Scientist: The target is restriction endonuclease subunit M from Gammaproteobacteria: MTDTAQKQTNTKQVKSKKRVADFGEVFTAEREVNAMLGLLPDTIWHNITATFLEPACGNGNFLAEILSRKLNAVLELLSAKKIKKKHQAFNYGFYAIGAVSSIYGIEILADNCIECRERLLKLFIEHYQTHFKDADQNIIKVVNYLLNQNIVNGDALFNAPIVFSEWAFVGEMVYRTDYIYQNMVDDKHYRTEHHLHKKYKSVHYLELNESTQWKI

The starting design is a 69-residue minibinder: MEELTEEEKKEIGAAVAMLYLIIFDSDDEELRKKAIEALEKALKVFKGKEEYDRHKKFIRRVIKRLKSD

Backbone model:
């Protein structure tokens, strides 16, 4: 009950932590992930920054497929805009940061949360290096920072507050606004509650890293 | 205890894939309608399964939010 084998239902403390993990495991197989994503309108993938949040993301199987689709959409965007080869690596980095900034996860098990962040970072680095020989380490640092901010160790089903940051890009400047997840679920006007979110002074997108000093 | 069937996994996956809308307020009305439909299917999948009572409560709150525009 306590184990991967299942117990009878005569005791109801059964598997509260395990049930959360088991729920997450429902989405582990790649075939099942692709079938589930196929239920979304195909037009969602044209919006590279469409927001996705998985409230029990496990080790990131669902989010990894979402990120892969967004990164491939970035390549399609560069081709459609006829970006010259000498500018493609820079533009890929810029749009890929936008893609990563729109992916969020909540995972109750700390080890799974770390694994999810590392898996998504590895997927990004491999995609980047497959298409561009000289991957810019500053872009990789930004992506790592965003994954650490957006993939949160927490419990989406409990009342403990979880803070998410919305990342808005205006040119090369990034605006960060913090929201309380539970208010976003419960209140369609969550953006108008002044004391429930913070706004920060913008920074340049390449300054998104662990050294960033966020000022109000 | 029975594992979830493939059909049950598909309905839960559809509900999860649609949840992103309620967190960040999509302007796409067609997508909102599809999200509501997927979440209602997920409630049907969880019917009679007490281990998912908290999930059902959460899903009902999300459906109420999506319908309250």
């Amino acid at each position: 009950m306590t184990d991967t084998a299942q117990k009878q239902t005569n005791t109801k403390q059964v598997k509260s932590k395990k049930r959360v993990a088991d729920f997450g495991e429902v989405f582990t197989a790649e075939r099942e992930v692709n079938a589930m994503l196929g239920l979304l309108p195909d037009t969602i993938w044209h919006n590279i920054t469409a927001t996705f949040l998985e409230p029990a993301c496990g080790n990131g199987n669902f989010l990894a497929e979402i990120l892969s689709r967004k990164l491939n959409a970035v390549l399609e965007l560069l081709s459609a805009k006829k970006i010259k080869k000498k500018h493609q690596a820079f533009n890929y980095g810029f749009y890929a940061i936008g893609a990563v900034s729109s992916i969020y996860g909540i995972e109750i098990l700390a080890d799974n949360c770390i694994e999810c962040r590392e898996r998504l970072l590895k997927l990004f680095i491999e995609h980047y290096q497959t298409h561009f020989k000289d991957a810019d380490q500053n872009i990789i640092k930004v992506v790592n920072y965003l994954l650490n901010q957006n993939i949160v160790n927490g419990d989406a089903l409990f009342n403990a507050p979880i803070v998410f940051s919305e990342w808005a890009f205006v040119g090369e400047m990034v605006y960060r606004t913090d929201y309380i997840y539970q208010n976003m679920v419960d209140d369609k006007h969550y953006r108008t509650e002044h004391h429930l979110h913070k706004k920060y002074k913008s920074v340049h997108y390449l300054e998104l890293n662990e050294s960033t000093q966020w000022k109000i | 205890m029975e594992e979830l069937t493939e059909e049950e996994k598909k309905e839960i996956g559809a509900a999860v894939a649609m949840l992103y809308l309620i967190i960040f307020d999509s302007d796409d009305e067609e997508l909102r309608k599809k999200a509501i439909e997927a979440l209602e299917k997920a409630l049907k999948v969880f019917k009679g399964k007490e281990e998912y009572d908290r999930h059902k409560k959460f899903i009902r709150r999300v459906i109420k939010r999506l319908k309250s525009d």

How does it sit on the target?

Colleague: Helix 1 and the following loop lie across a largely hydrophobic target surface that includes F23, F27, L40 and the stretch from T51 to P55. Helix 3 meets target L157, F158 and M184 through K188, while helix 2 makes little contact. All structures and outcomes here are computed predictions, with no binding measurements behind them.

Scientist: What happens with K9I/G13I/Y20A/H55V in the binder?

Colleague: Binder K9 touches target V26 and forms a salt bridge with target E32. G13 grazes target F27 and M36, Y20 meets target F52, and H55 rests against target F23 and L157. Predicted binding stays about the same. The binder shifts: I9 has no steady partner and V55 makes only faint contact, but I13 settles on target M36 and A20 forms a backbone hydrogen bond with target L53. Gains may offset losses.

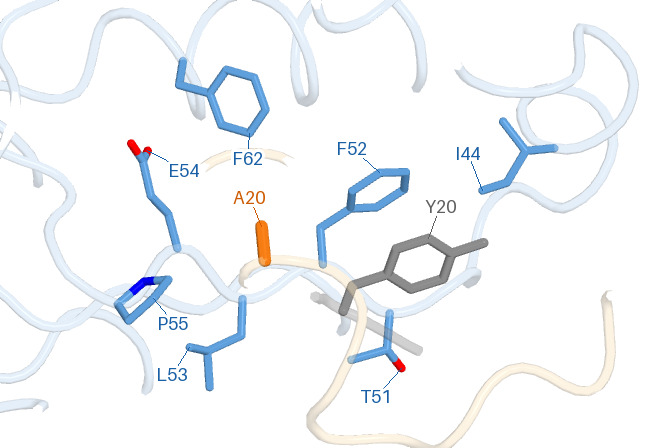
Binder Y20A is shown with the old side chain gray, the new one orange, and target residues including F52 and L53 blue. Throughout, dashed lines are the polar contacts of just the one model drawn; the text goes by what most predictions agree on, which may be fewer bonds.

Scientist: And Y20A in different company, as L4F/Y20A/F24M/A38I?

Colleague: Binder L4 touches target V26, loop residue F24 meets target T51, L53, Y104 and M184, and A38 has no steady partner. The modelled interaction is essentially unchanged, so the starting design remains the parent sequence. F4 keeps target V26, A20 touches target F52 and L53, and M24 retains only target T51. This set of mutations apparently tolerates losing both rings.

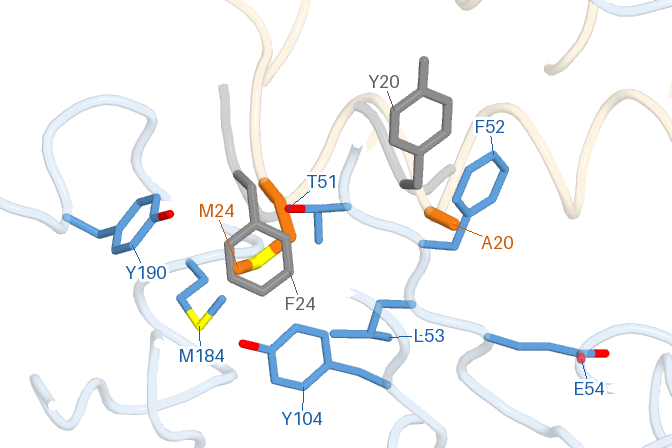
Binder Y20A/F24M is shown with target T51, F52, L53 and M184.

Scientist: What about I12V alone?

Colleague: I12, in helix 1, lies against target F23 and F27. Shortening it leaves expected binding much as it was. Valine keeps the contact with target F27, which may be enough here.

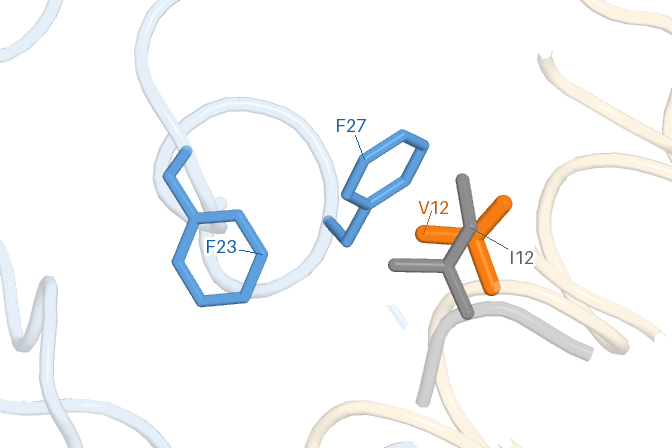
Binder I12V appears beside target F23 and F27.

Scientist: And L31I, in helix 2?

Colleague: L31 touches target P41. This step is predicted to be about neutral. I31 has no lasting contact, suggesting that this edge of the interface contributes little.

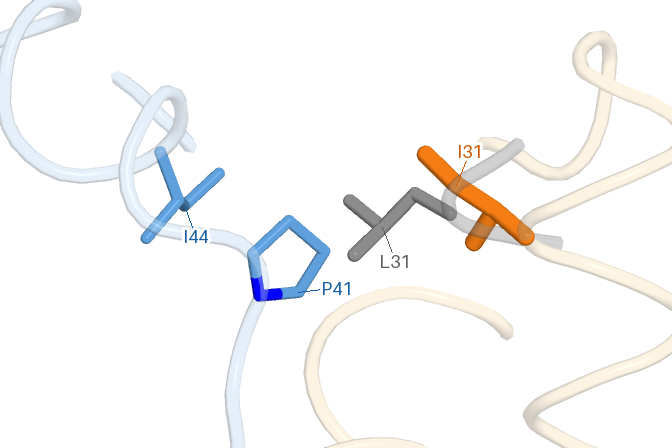
Binder L31I is drawn with target P41 and I44.

Scientist: What does V16H/L21V do?

Colleague: Both are in helix 1, where V16 touches target F27 and E54 and L21 has no steady partner. The modelled interaction gets stronger, and this becomes the parent sequence. H16 hydrogen-bonds to target E54 and lies against target F62, while binder M18 gains target L39. V21 still lacks a partner, so pairing histidine with the carboxylate is the likelier cause, though neither mutation is tested alone.

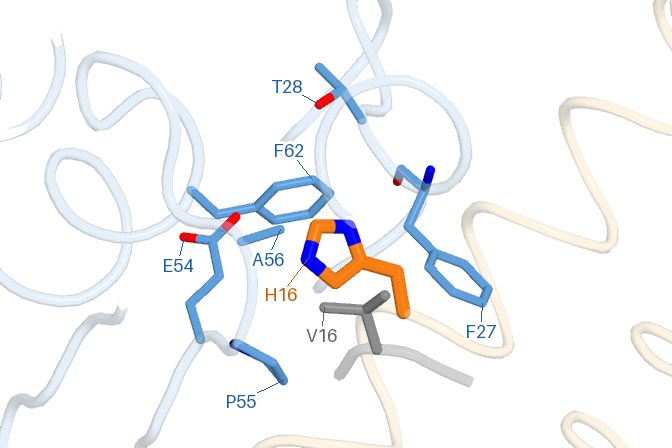
Binder V16H is shown among target F27, E54 and F62.

Scientist: How does M18L/F24Y/H55Y/R65W compare with that?

Colleague: In this parent sequence, M18 touches target L39 and L40, F24 touches target T51, and H55 meets target D22, F23 and L157. R65 hydrogen-bonds to the backbone of target M184 and V185 and runs along target D186 to K188. The combination is predicted to weaken binding. No reliable placement emerges, so contacts cannot say which mutation is responsible.

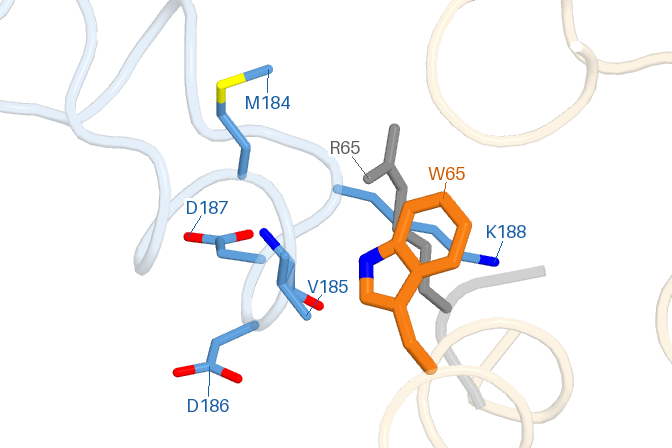
Binder R65W appears with target M184 through K188.

Scientist: And R65V by itself?

Colleague: It replaces that same backbone-binding arginine in helix 3. The variant is expected to be a weaker binder, and its position on the target is uncertain. Valine has neither arginine's reach nor its side-chain hydrogen-bond donors, so it probably removes an anchor.

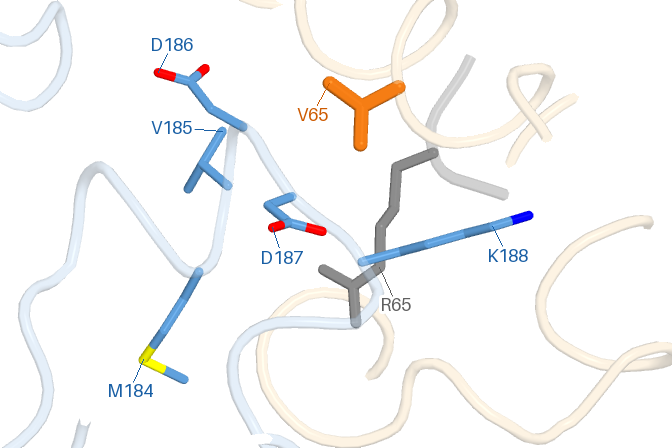
Binder R65V is drawn beside target M184 through K188.

Scientist: What about A17R, in helix 1?

Colleague: A17 sits against target M36. With arginine, the modelled interaction gets weaker. R17 touches target F62 instead, and binder M18 loses target L39, although binder R61 gains target F158. A charged group probably suits this nonpolar patch poorly.

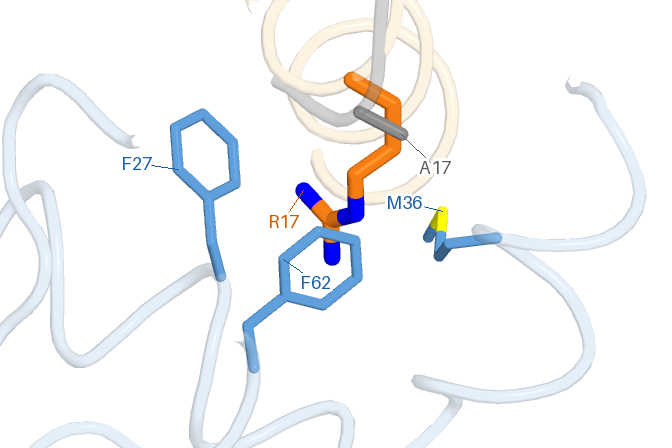
Binder A17R is shown with target F27, M36 and F62.

Scientist: What comes of F46L/H55R/F58V/R61N?

Colleague: F46 has no steady contact in the parent sequence. In helix 3, H55 meets target D22, F23 and L157, F58 spans target L157 and V185, and R61 pairs with target D186. Predicted binding weakens, with no dependable pose. Losing both a ring and a salt bridge could loosen helix 3, but the effects cannot be separated.

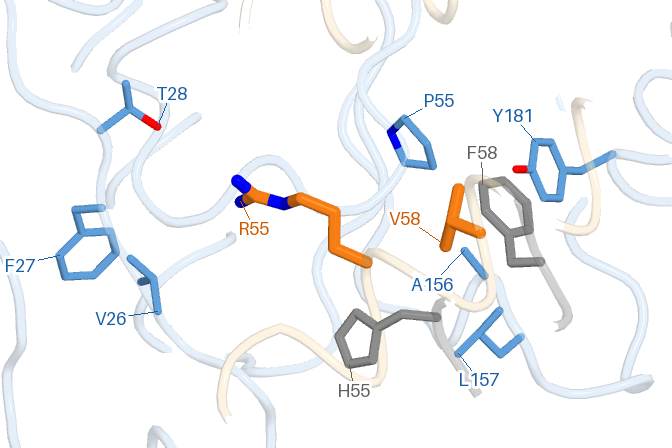
Binder H55R/F58V appears with target F27, P55, L157 and Y181.

Scientist: And R54L/F58I?

Colleague: R54 forms a salt bridge with target D155 and, like F58, leans on target L157. This pair is expected to make a weaker binder. Its placement is unresolved, so I can only infer that aliphatic side chains fail to replace the charge, the ring or both.

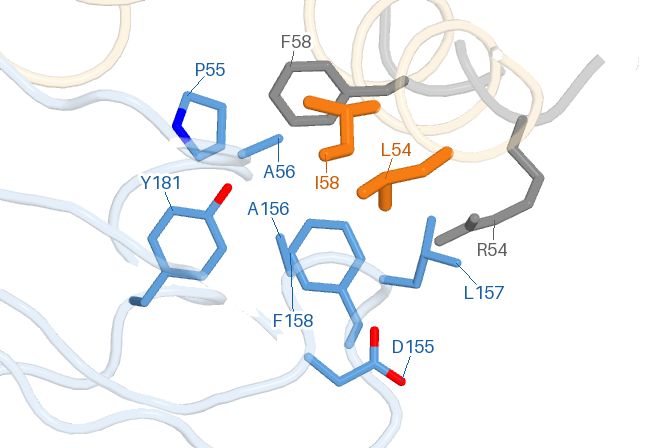
Binder R54L/F58I is shown near target D155, L157 and F158.

Scientist: How about L19R/F46L?

Colleague: L19, in helix 1, nestles against target F23 and P55, while F46 has no steady partner. The mutations are predicted to weaken binding. The binder shifts, R19 only brushes target E54 and A56, and L46 remains unengaged. H16 also loses its hydrogen bond to target E54. Arginine may disrupt a hydrophobic contact without gaining a useful pairing with the nearby acid.

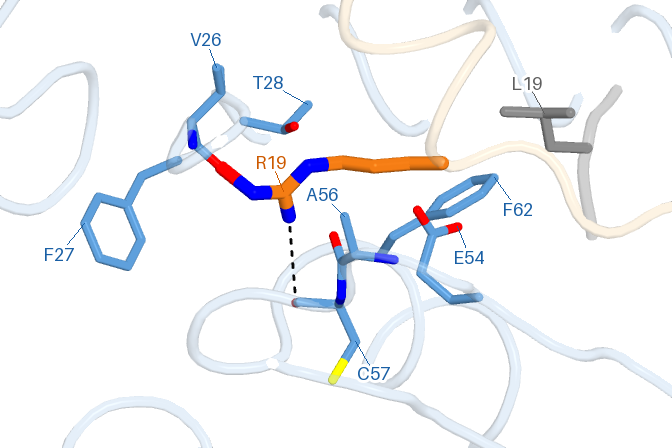
Binder L19R is shown near target E54 and A56, with the old binder laid onto the new pose.

Scientist: What about Y20I/I23L/F24M/H55E?

Colleague: Here Y20 touches target F52, L53, E54, F62 and I66. Binder I23 meets target L53, F24 meets target T51, and H55 meets target D22, F23 and L157. The modelled interaction gets much stronger, making this the parent sequence. I20 keeps much of the packing and forms a backbone-to-backbone hydrogen bond with target L53. L23 meets target P55, M24 reaches target T51, L53 and M184, and E55 keeps target L157.

A smaller residue at binder position 20 may let the backbone approach the target strand. However, Y20A forms that bond in one earlier combination without a net gain, and F24M also appears in a neutral step, so the credit belongs to the set.

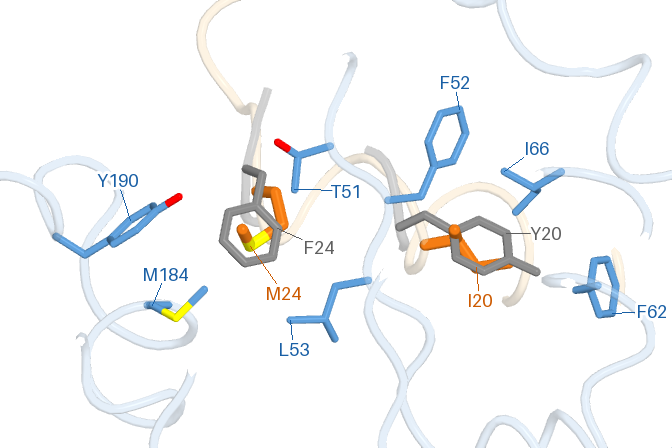
Binder Y20I/F24M is drawn with target T51, F52, L53, F62 and M184.

Scientist: What does A17L do on that background?

Colleague: A17 still rests on target M36. Leucine is predicted to strengthen binding and joins the parent sequence. It reaches target L37 and L40, and the backbone of binder S68 gains a hydrogen bond to target K188. Given arginine's earlier result, the benefit probably comes from bulk that is also nonpolar.

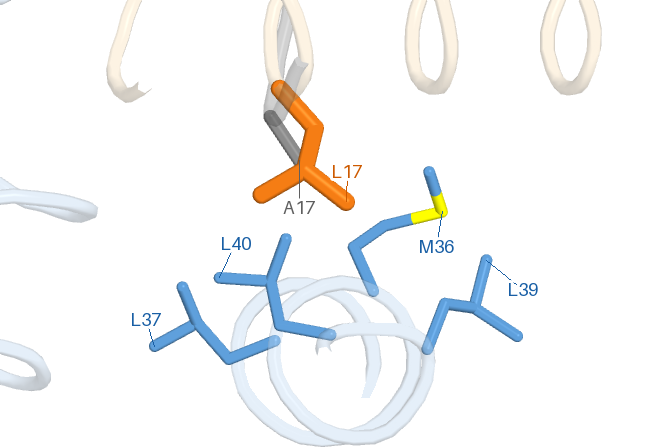
Binder A17L appears beside target M36, L37, L39 and L40.

Scientist: And H16S/F58Y?

Colleague: H16 hydrogen-bonds to target E54 and touches target F23 and F62, while F58 lies on target L157 and V185. The result is expected to be a far weaker binder. S16 merely grazes target F23. Y58 keeps target L157 and hydrogen-bonds to target Y181 but loses target V185, and binder L23 and M24 lose contacts too. Serine is probably too short to do histidine's job, though tyrosine's added hydroxyl may share the blame.

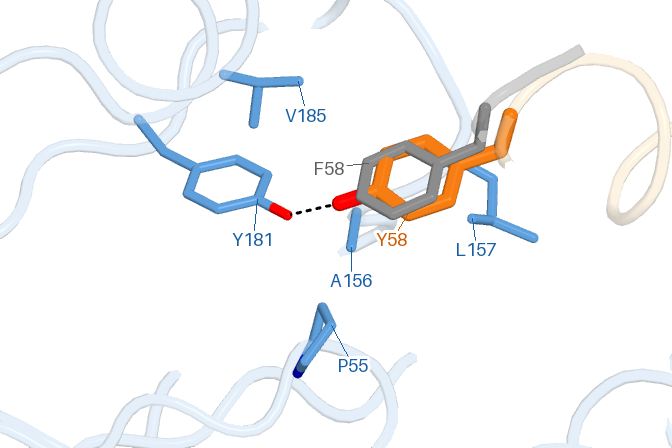
Binder F58Y is shown among target L157, Y181 and V185.

Scientist: What happens with R54Y/V62W?

Colleague: R54 pairs with target D155 and touches target L157 and F158, while V62, further along helix 3, scarcely reaches target V185. The modelled interaction weakens sharply. Y54 keeps only target L157, and W62 presses against target V185. The binder shifts, and I20 loses its backbone bond to target L53. The missing salt bridge, tryptophan's bulk or both could be responsible.

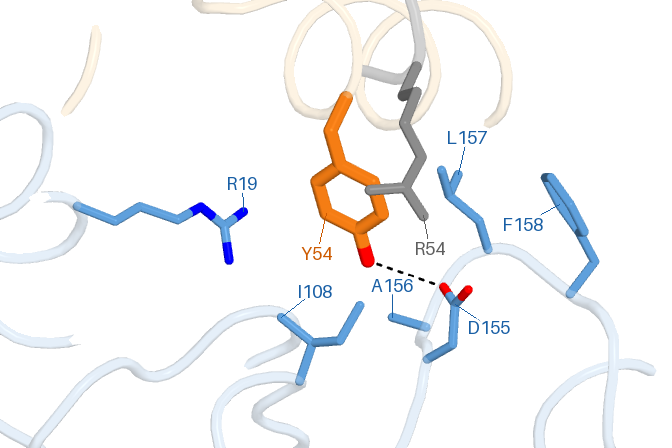
Binder R54Y is drawn with target D155, L157 and F158.

Scientist: Which design comes out best overall?

Colleague: The one carrying V16H/A17L/Y20I/L21V/I23L/F24M/H55E. Its interface is confidently modelled, and it is predicted to bind far more strongly than the starting design: MEELTEEEKKEIGAAHLMLIVILMDSDDEELRKKAIEALEKALKVFKGKEEYDREKKFIRRVIKRLKSD

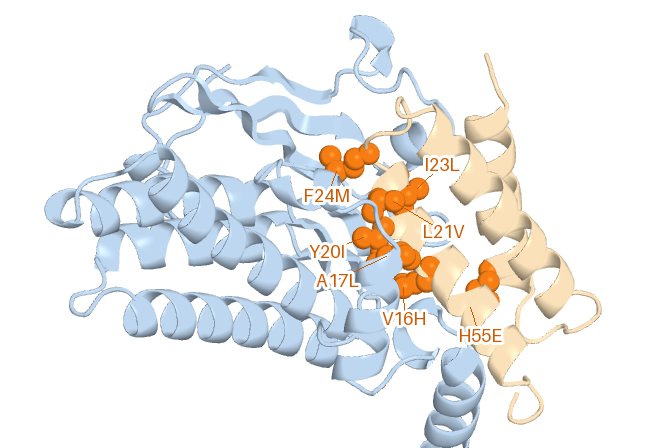
The final complex shows the target in pale blue and the binder in pale orange, with side chains that differ from the start as orange spheres.

Scientist: So what does this target want from a binder?

Colleague: Along helix 1 and its loop, the predictions favor nonpolar side chains around a well-placed polar one, histidine at 16, which bonds to target E54. Leucine at 17 suits target L37 and L40, and leucine at 19 suits target F23 and P55. Binder I20, L23 and M24 cover target T51 to P55, with a backbone bond to target L53, and are favored as a group with binder E55.

On helix 3, they favor keeping arginine at 65 for the target backbone at M184. Less directly, since these change only in combinations, they support arginines at 54 and 61 for target D155 and D186, and phenylalanine at 58 between target L157 and V185. They argue against arginine at binder positions 17 or 19, and against combinations that give up H16 or the salt bridges of helix 3.